How does a small protein grip a surface that mixes oily side chains, charged groups and the exposed backbone of loops? This site on a hemerythrin domain-containing protein from Sphingomonas poses that problem to a 63-residue minibinder. Every structure and binding outcome here is a computed prediction, and none is measured.

Target sequence: MLGWGIVLIGRAVLSEEHRELDALAKRILVEIAGDGPSVELSSLRWRLNRVLTKHLALEDQLLYPILRANPVTASLAEQVLKEVGGTAATYTAYHAAWPIERIQEDWEAFRAATRDVMTLLRRRILREERDLFPRASWPGADGR

Starting binder: SKRVNIPILANPEEPKVKRLLRDLRREFPDVGIMILKGGYINITVPERDSDRAVEMVKEAARQ

A model of the two together, with the target as the first chain:
């Protein structure tokens, strides 16, 4: 039950998801600057996991295959994937490695791992927004 | 000929979405419909049908 009716997926939808993910990453970076796990951190981590896994599934299962099938964008899509294609696997390993018990046991290692993953996520967003999205063709985003 | 992808975000259990997909299958015999996790649905049609298919999606969205 998504509650949004029917939405054509194009650049605007993907960039809005990027803005939400970037905002969540920034909020998490604020929370890990403190002395230990905050109440806000748990809800932010849950929300990031939900939004990010849906977003990466859309990109990996739909966007990138579409771009790779188009001769105009195929080389660019392959190039970007070479740099950012491991994001889902890296994030999944990070999420699995940090249950609450370990976060409480080793706050400093969690902070470092979280900074690394947020850097990776924000780098993927930047590459896609700067290099991929301006050249991608998405019919029907707003009728074009 | 070339096929065009029309990805949408929609709840596949909602009656208006079911009607849209049914209407697309009826009008375009070679339409492809793939339902993915999270409410992502990819519609593929030959390029010659893409303008009409997009308009049907937009009309359903306005309902």
């Amino acid at each position: 039950m998504l509650g949004w009716g029917i939405v054509l997926i194009g650049r605007a939808v993907l960039s809005e998801e990027h803005r939400e993910l970037d905002a969540l990453a920034k909020r998490i970076l604020v929370e890990i600057a403190g002395d230990g796990p905050s109440v806000e951190l748990s809800s932010l981590r849950w929300r990031l996991n939900r939004v990010l896994t849906k977003h990466l599934a859309l990109e990996d299962q739909l966007l990138y295959p579409i771009l790779r099938a188009n001769p105009v964008t195929a080389s660019l899509a392959e190039q970007v994937l070479k740099e950012v294609g491991g994001t889902a696997a890296t994030y999944t390993a990070y999420h699995a490695a940090w249950p609450i018990e370990r976060i409480q046991e080793d706050w400093e290692a969690f902070r470092a791992a979280t900074r690394d993953v947020m850097t990776l996520l924000r780098r993927r967003i930047l590459r896609e927004e700067r290099d991929l999205f301006p050249r991608a063709s998405w019919p029907g985003a707003d009728g074009r | 000929s070339k096929r065009v992808n029309i990805p949408i975000l929609a709840n596949p259990e909602e009656p208006k979405v079911k009607r849209l997909l049914r209407d697309l299958r009826r009008e375009f015999p070679d339409v492809g419909i793939m339902i993915l996790k999270g409410g992502y649905i990819n519609i593929t049609v030959p390029e010659r049908d893409s303008d009409r298919a997009v308009e049907m999606v937009k009309e359903a969205a306005r309902q």

Each mutant is made from, and compared with, the best design so far, called the reference.

Binder L9 pairs its backbone with target V7 and touches target I9, while binder Y40 lies against target I9, K54 and L58. What is your call on L to R at position 9 with Y to A at position 40: keep, cut, or indifferent?

Keep; predicted binding improves greatly, and this becomes the reference. R9 retains the old contacts, reaches target L58 and forms a salt bridge with target E17, while A40 only grazes target L62. Arginine may profit from space the tyrosine vacates, but the two mutations share the credit.

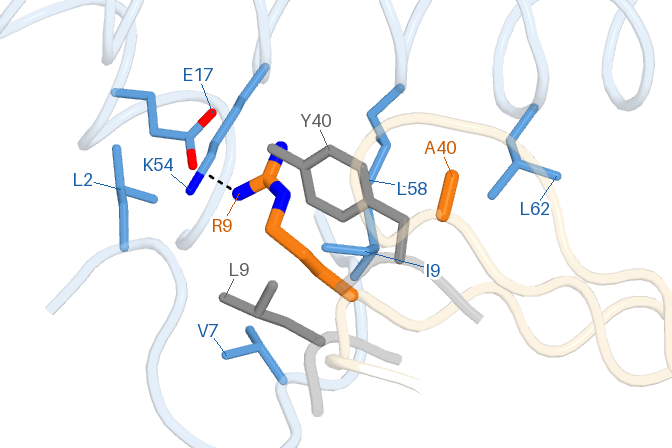
L to R at position 9 and Y to A at position 40, old side chains gray and new orange, with target V7, I9, E17, K54 and L58 in blue. Here and below, any dashes link polar atoms that lie close in one sampled model; the text goes by what most predictions agree on, which may be fewer bonds.

Binder A61, in the second helix, rests on target I6. Briefly, what does A to S at position 61 do?

It has essentially no predicted effect, so the reference stands. S61 still meets target I6, suggesting that either small side chain fits.

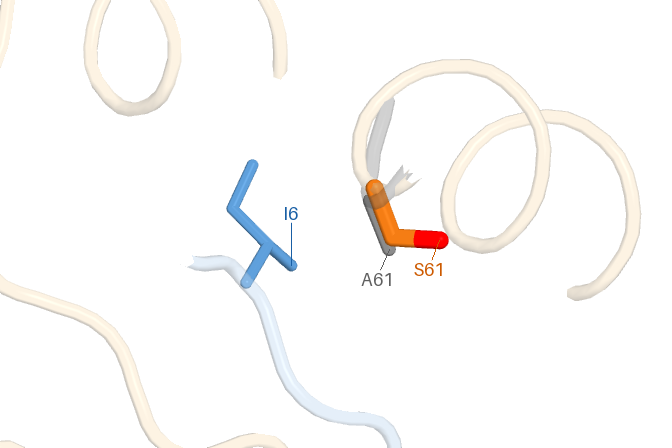
A to S at position 61, beside target I6.

Binder A10 sits against target I6, which binder A60 just brushes. How does binding shift, if at all, with A to E at position 10 and A to G at position 60?

The prediction shifts sharply downward, and both are dropped. No reliable pose emerges. A charge beside an oily residue could be costly, as could a helix loosened by glycine.

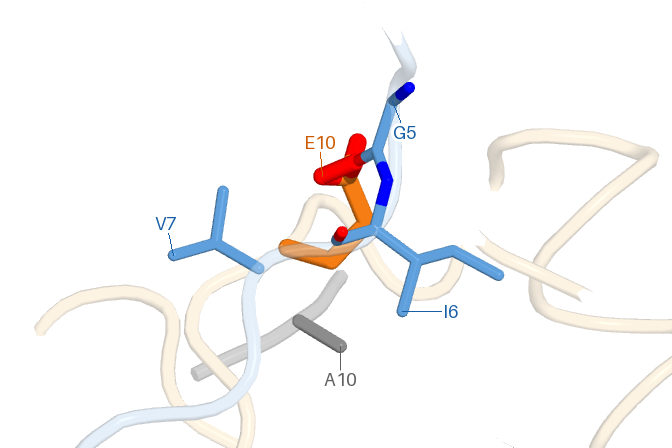
A to E at position 10, with target G5, I6 and V7.

Binder E14, in a loop, skims target G5, and binder A40 skims target L62. Keep, cut, or indifferent: E to D at position 14 with A to Y at position 40?

Cut; predicted binding worsens. D14 has no stable contact. Y40 touches target L58 and L62 and hydrogen-bonds to the backbone of target K54, but binder R9 loses target L58. The ring may compete with the arginine for room.

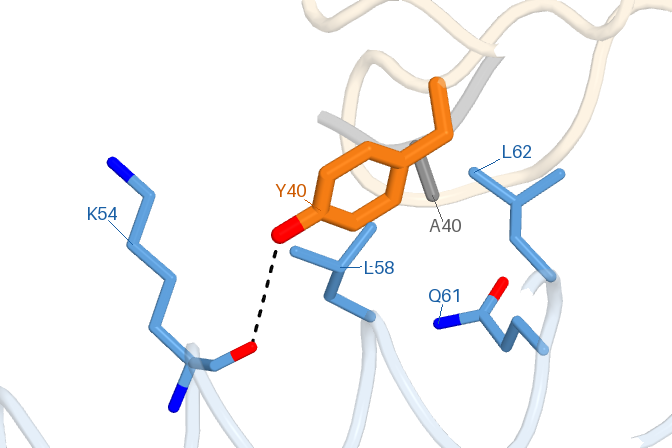
A to Y at position 40, with target K54, L58, Q61 and L62.

Binder L36, on the second strand, leans on target Q61 and L62, and binder K37 hardly reaches Q61. In short, what do L to I at position 36 and K to H at position 37 do to binding?

They improve it in the model, giving a new reference. I36 holds target Q61, and H37 lightly touches target A57 and Q61. These contacts do not explain the gain or assign it to either mutation.

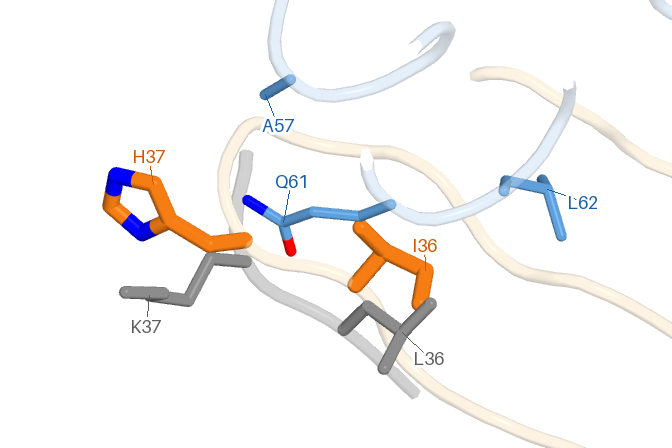
L to I at position 36 and K to H at position 37, with target A57, Q61 and L62.

Binder P7, on the first strand, pairs its backbone with target I9 and touches target I9, L62 and P139. Which way, if any, does P to M at position 7 move binding?

Predicted binding moves upward, and this mutant becomes the reference. M7 keeps the backbone bond and nestles among target I9, L62, L63 and I66. Its long, flexible side chain probably fills this hydrophobic patch better.

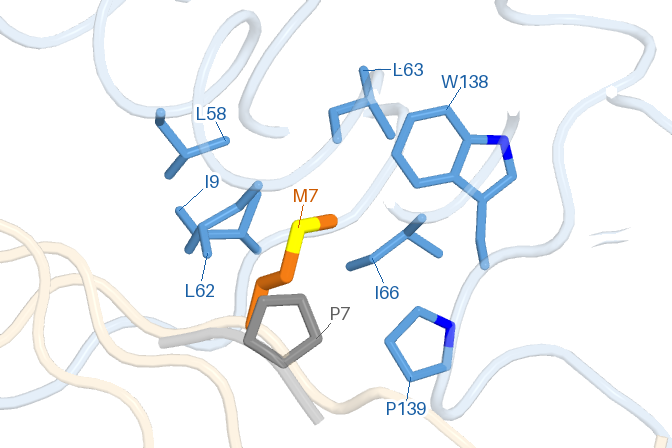
P to M at position 7, with target I9, L62, L63, I66 and P139.

Binder E14 makes glancing contact with target W4 and G5. Your call on E to D at position 14 alone?

Indifferent; predicted binding is flat, and E14 stays. D14 finds no lasting partner. This points to tyrosine as the likelier cause of the earlier loss when the two came together.

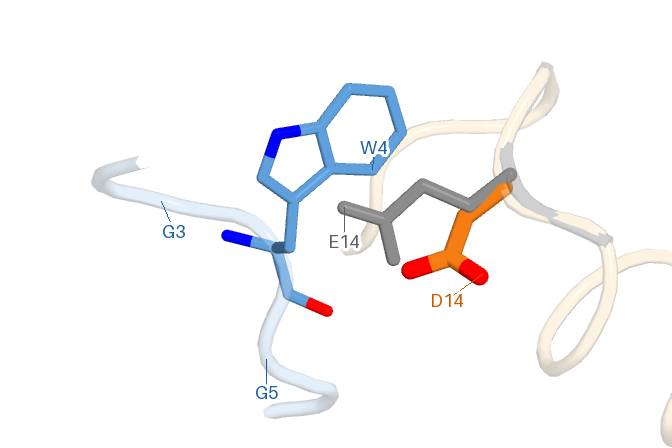
E to D at position 14, with target G3, W4 and G5.

Binder R22 and R26, in the first helix, have no consistent target contact. Briefly, what comes of R to K at position 22 with R to E at position 26?

The prediction hardly changes, and neither is adopted. The new residues also stay off the target, which may be why even a charge reversal is tolerated.

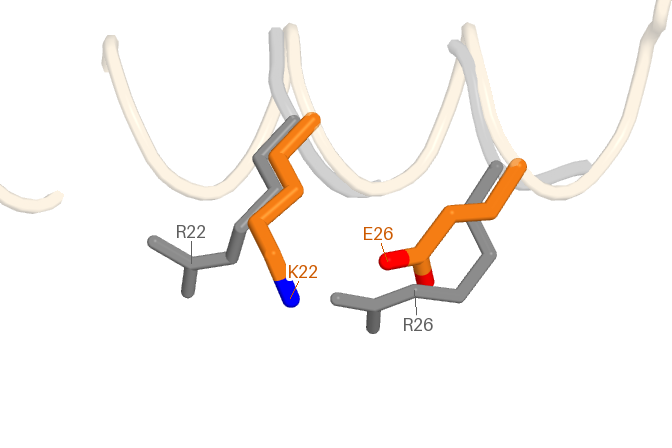
R to K at position 22 and R to E at position 26, with no target residue close enough to draw.

Binder N42, on the third strand, lies against target L62. Can you tell how binding responds to N to V at position 42?

It falls steeply in the model, so N42 stays. V42 still touches target L62, leaving the loss unexplained by contacts. An oily neighbor does not guarantee that an oilier residue helps.

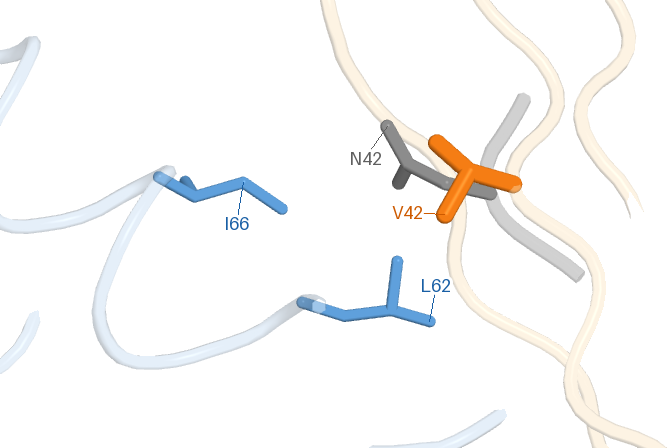
N to V at position 42, with target L62 and I66.

Binder V17, in the first helix, presses on target I6. Keep, cut, or indifferent: V to W at position 17?

Cut; predicted binding is far worse. W17 meets target V7 instead. Binder I8 loses target I6, binder M7 loses target L63, and binder R9 loses a hydrogen bond to the backbone of target K54. The bulky ring seems to disturb the fit along the first strand.

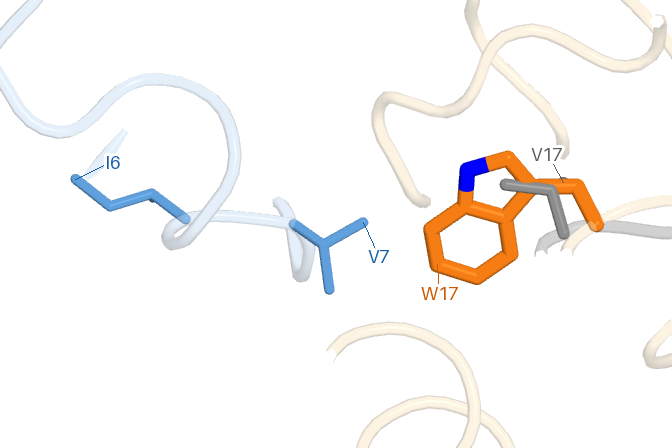
V to W at position 17, with target I6 and V7.

Binder R9 bonds with target V7, E17 and K54 and lies along target I9 and L58, while binder E14 brushes target W4 and G5. In brief, what do R to V at position 9 and E to S at position 14 do?

They severely impair predicted binding and are discarded. V9 keeps only target V7 and I9, S14 has no regular contact, and the pose shifts. Losing arginine's reach and charge is the likelier cause.

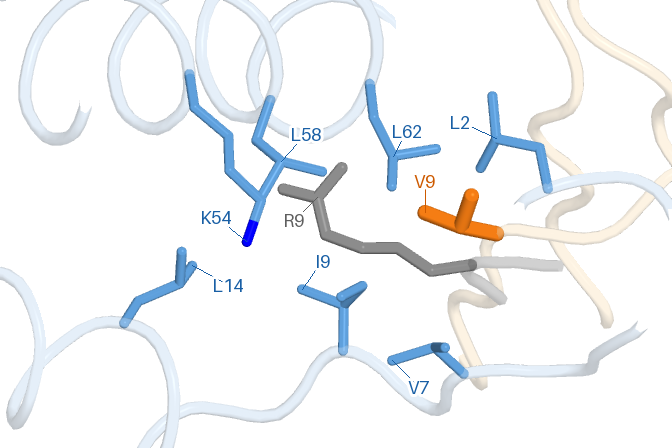
R to V at position 9, with target V7, I9, K54 and L58.

Binder E14 again starts at the fringe of target W4 and G5. Does binding shift with E to R at position 14?

It is not predicted to shift appreciably, and the reference holds. R14 merely grazes target G3, so charge here appears unimportant.

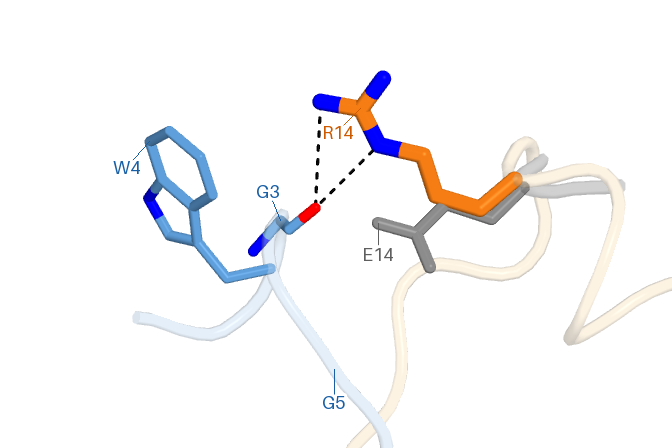
E to R at position 14, with target G3, W4 and G5.

Binder R9 engages target V7, I9, E17, K54 and L58, and binder V54, in the second helix, touches target G140. What is your call on R to H at position 9 with V to T at position 54?

Cut; computed binding worsens greatly. H9 retains only the backbone bond to target V7, and T54 scarcely reaches target L8. Histidine is probably too short and too weakly charged to replace arginine, though threonine may contribute.

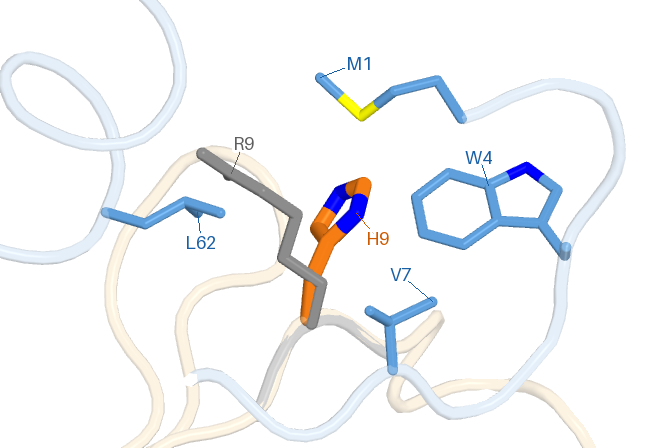
R to H at position 9, the old binder overlaid on the new pose, with target M1, W4, V7 and L62.

Binder E47, in the second helix, has no settled target contact. Briefly: E to Y at position 47, and binding?

No real effect is predicted, so E47 remains. Y47 likewise finds no partner, presumably lying too far out.

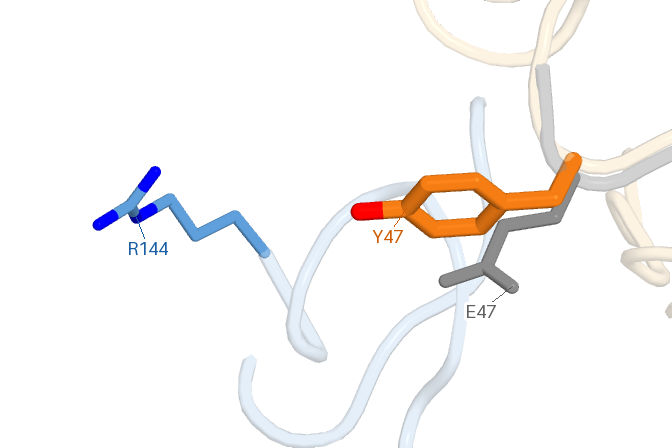
E to Y at position 47, with target R144.

Binder A10 rests on target I6, and binder S50 just reaches target R144. How does binding shift, if at all, with A to I at position 10 and S to E at position 50?

The prediction shifts downward, and neither is kept. I10 still meets target I6, E50 skims target P139 and G140, and binder N11 gains a backbone bond to target G5. Crowding at position 10 is possible, but the contacts show no clear cause.

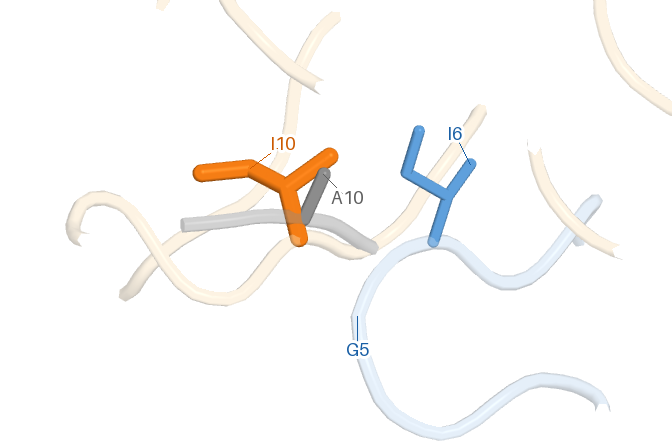
A to I at position 10, with target G5 and I6.

Binder N42 sits against target L62. Keep, cut, or indifferent: N to W at position 42?

Cut; predicted binding is much worse, although W42 touches both target L62 and I66. Since valine also loses, asparagine's polarity or shape may matter in a way the contacts miss.

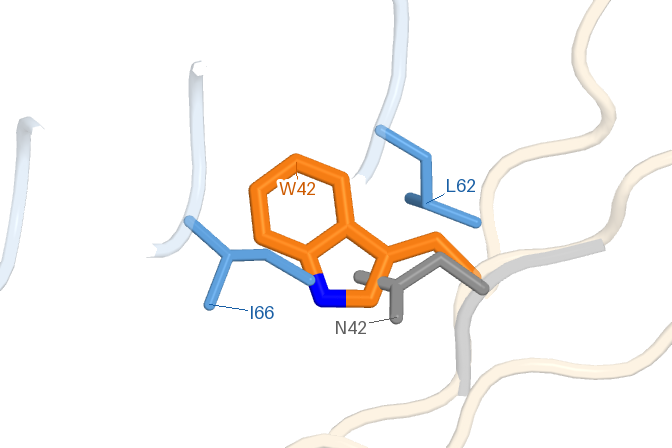
N to W at position 42, with target L62 and I66.

The best design carries M7, R9, I36, H37 and A40. Its interface is confidently modelled, and it is predicted to bind far better than the start.

Final binder: SKRVNIMIRANPEEPKVKRLLRDLRREFPDVGIMIIHGGAINITVPERDSDRAVEMVKEAARQ

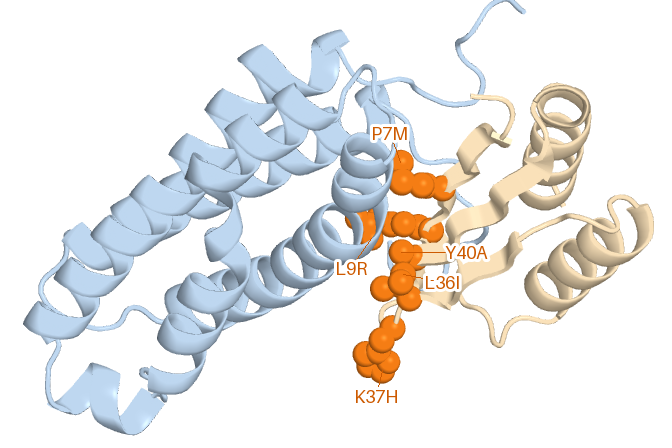
The final complex, target pale blue and binder pale orange, with side chains that differ from the start as orange spheres.

The predictions favor a binder whose first strand pairs with the backbone of target V7 and I9. Position 7 suits a flexible hydrophobic side chain reaching target L62, L63 and I66, and position 9 a long, positive one reaching target E17. Around them, the favored binder has a small residue at 40, asparagine at 42, I36 with H37 near target Q61, and compact residues at 10 and 17 against target I6.

The predictions argue against shortening R9, adding bulk at 17 or probably 40, and placing valine or tryptophan at 42. Larger residues at 10 are suspect, though tested only alongside other mutations. The substitutions tried at binder positions 14, 22, 26, 47 and 61 offer no expected gain.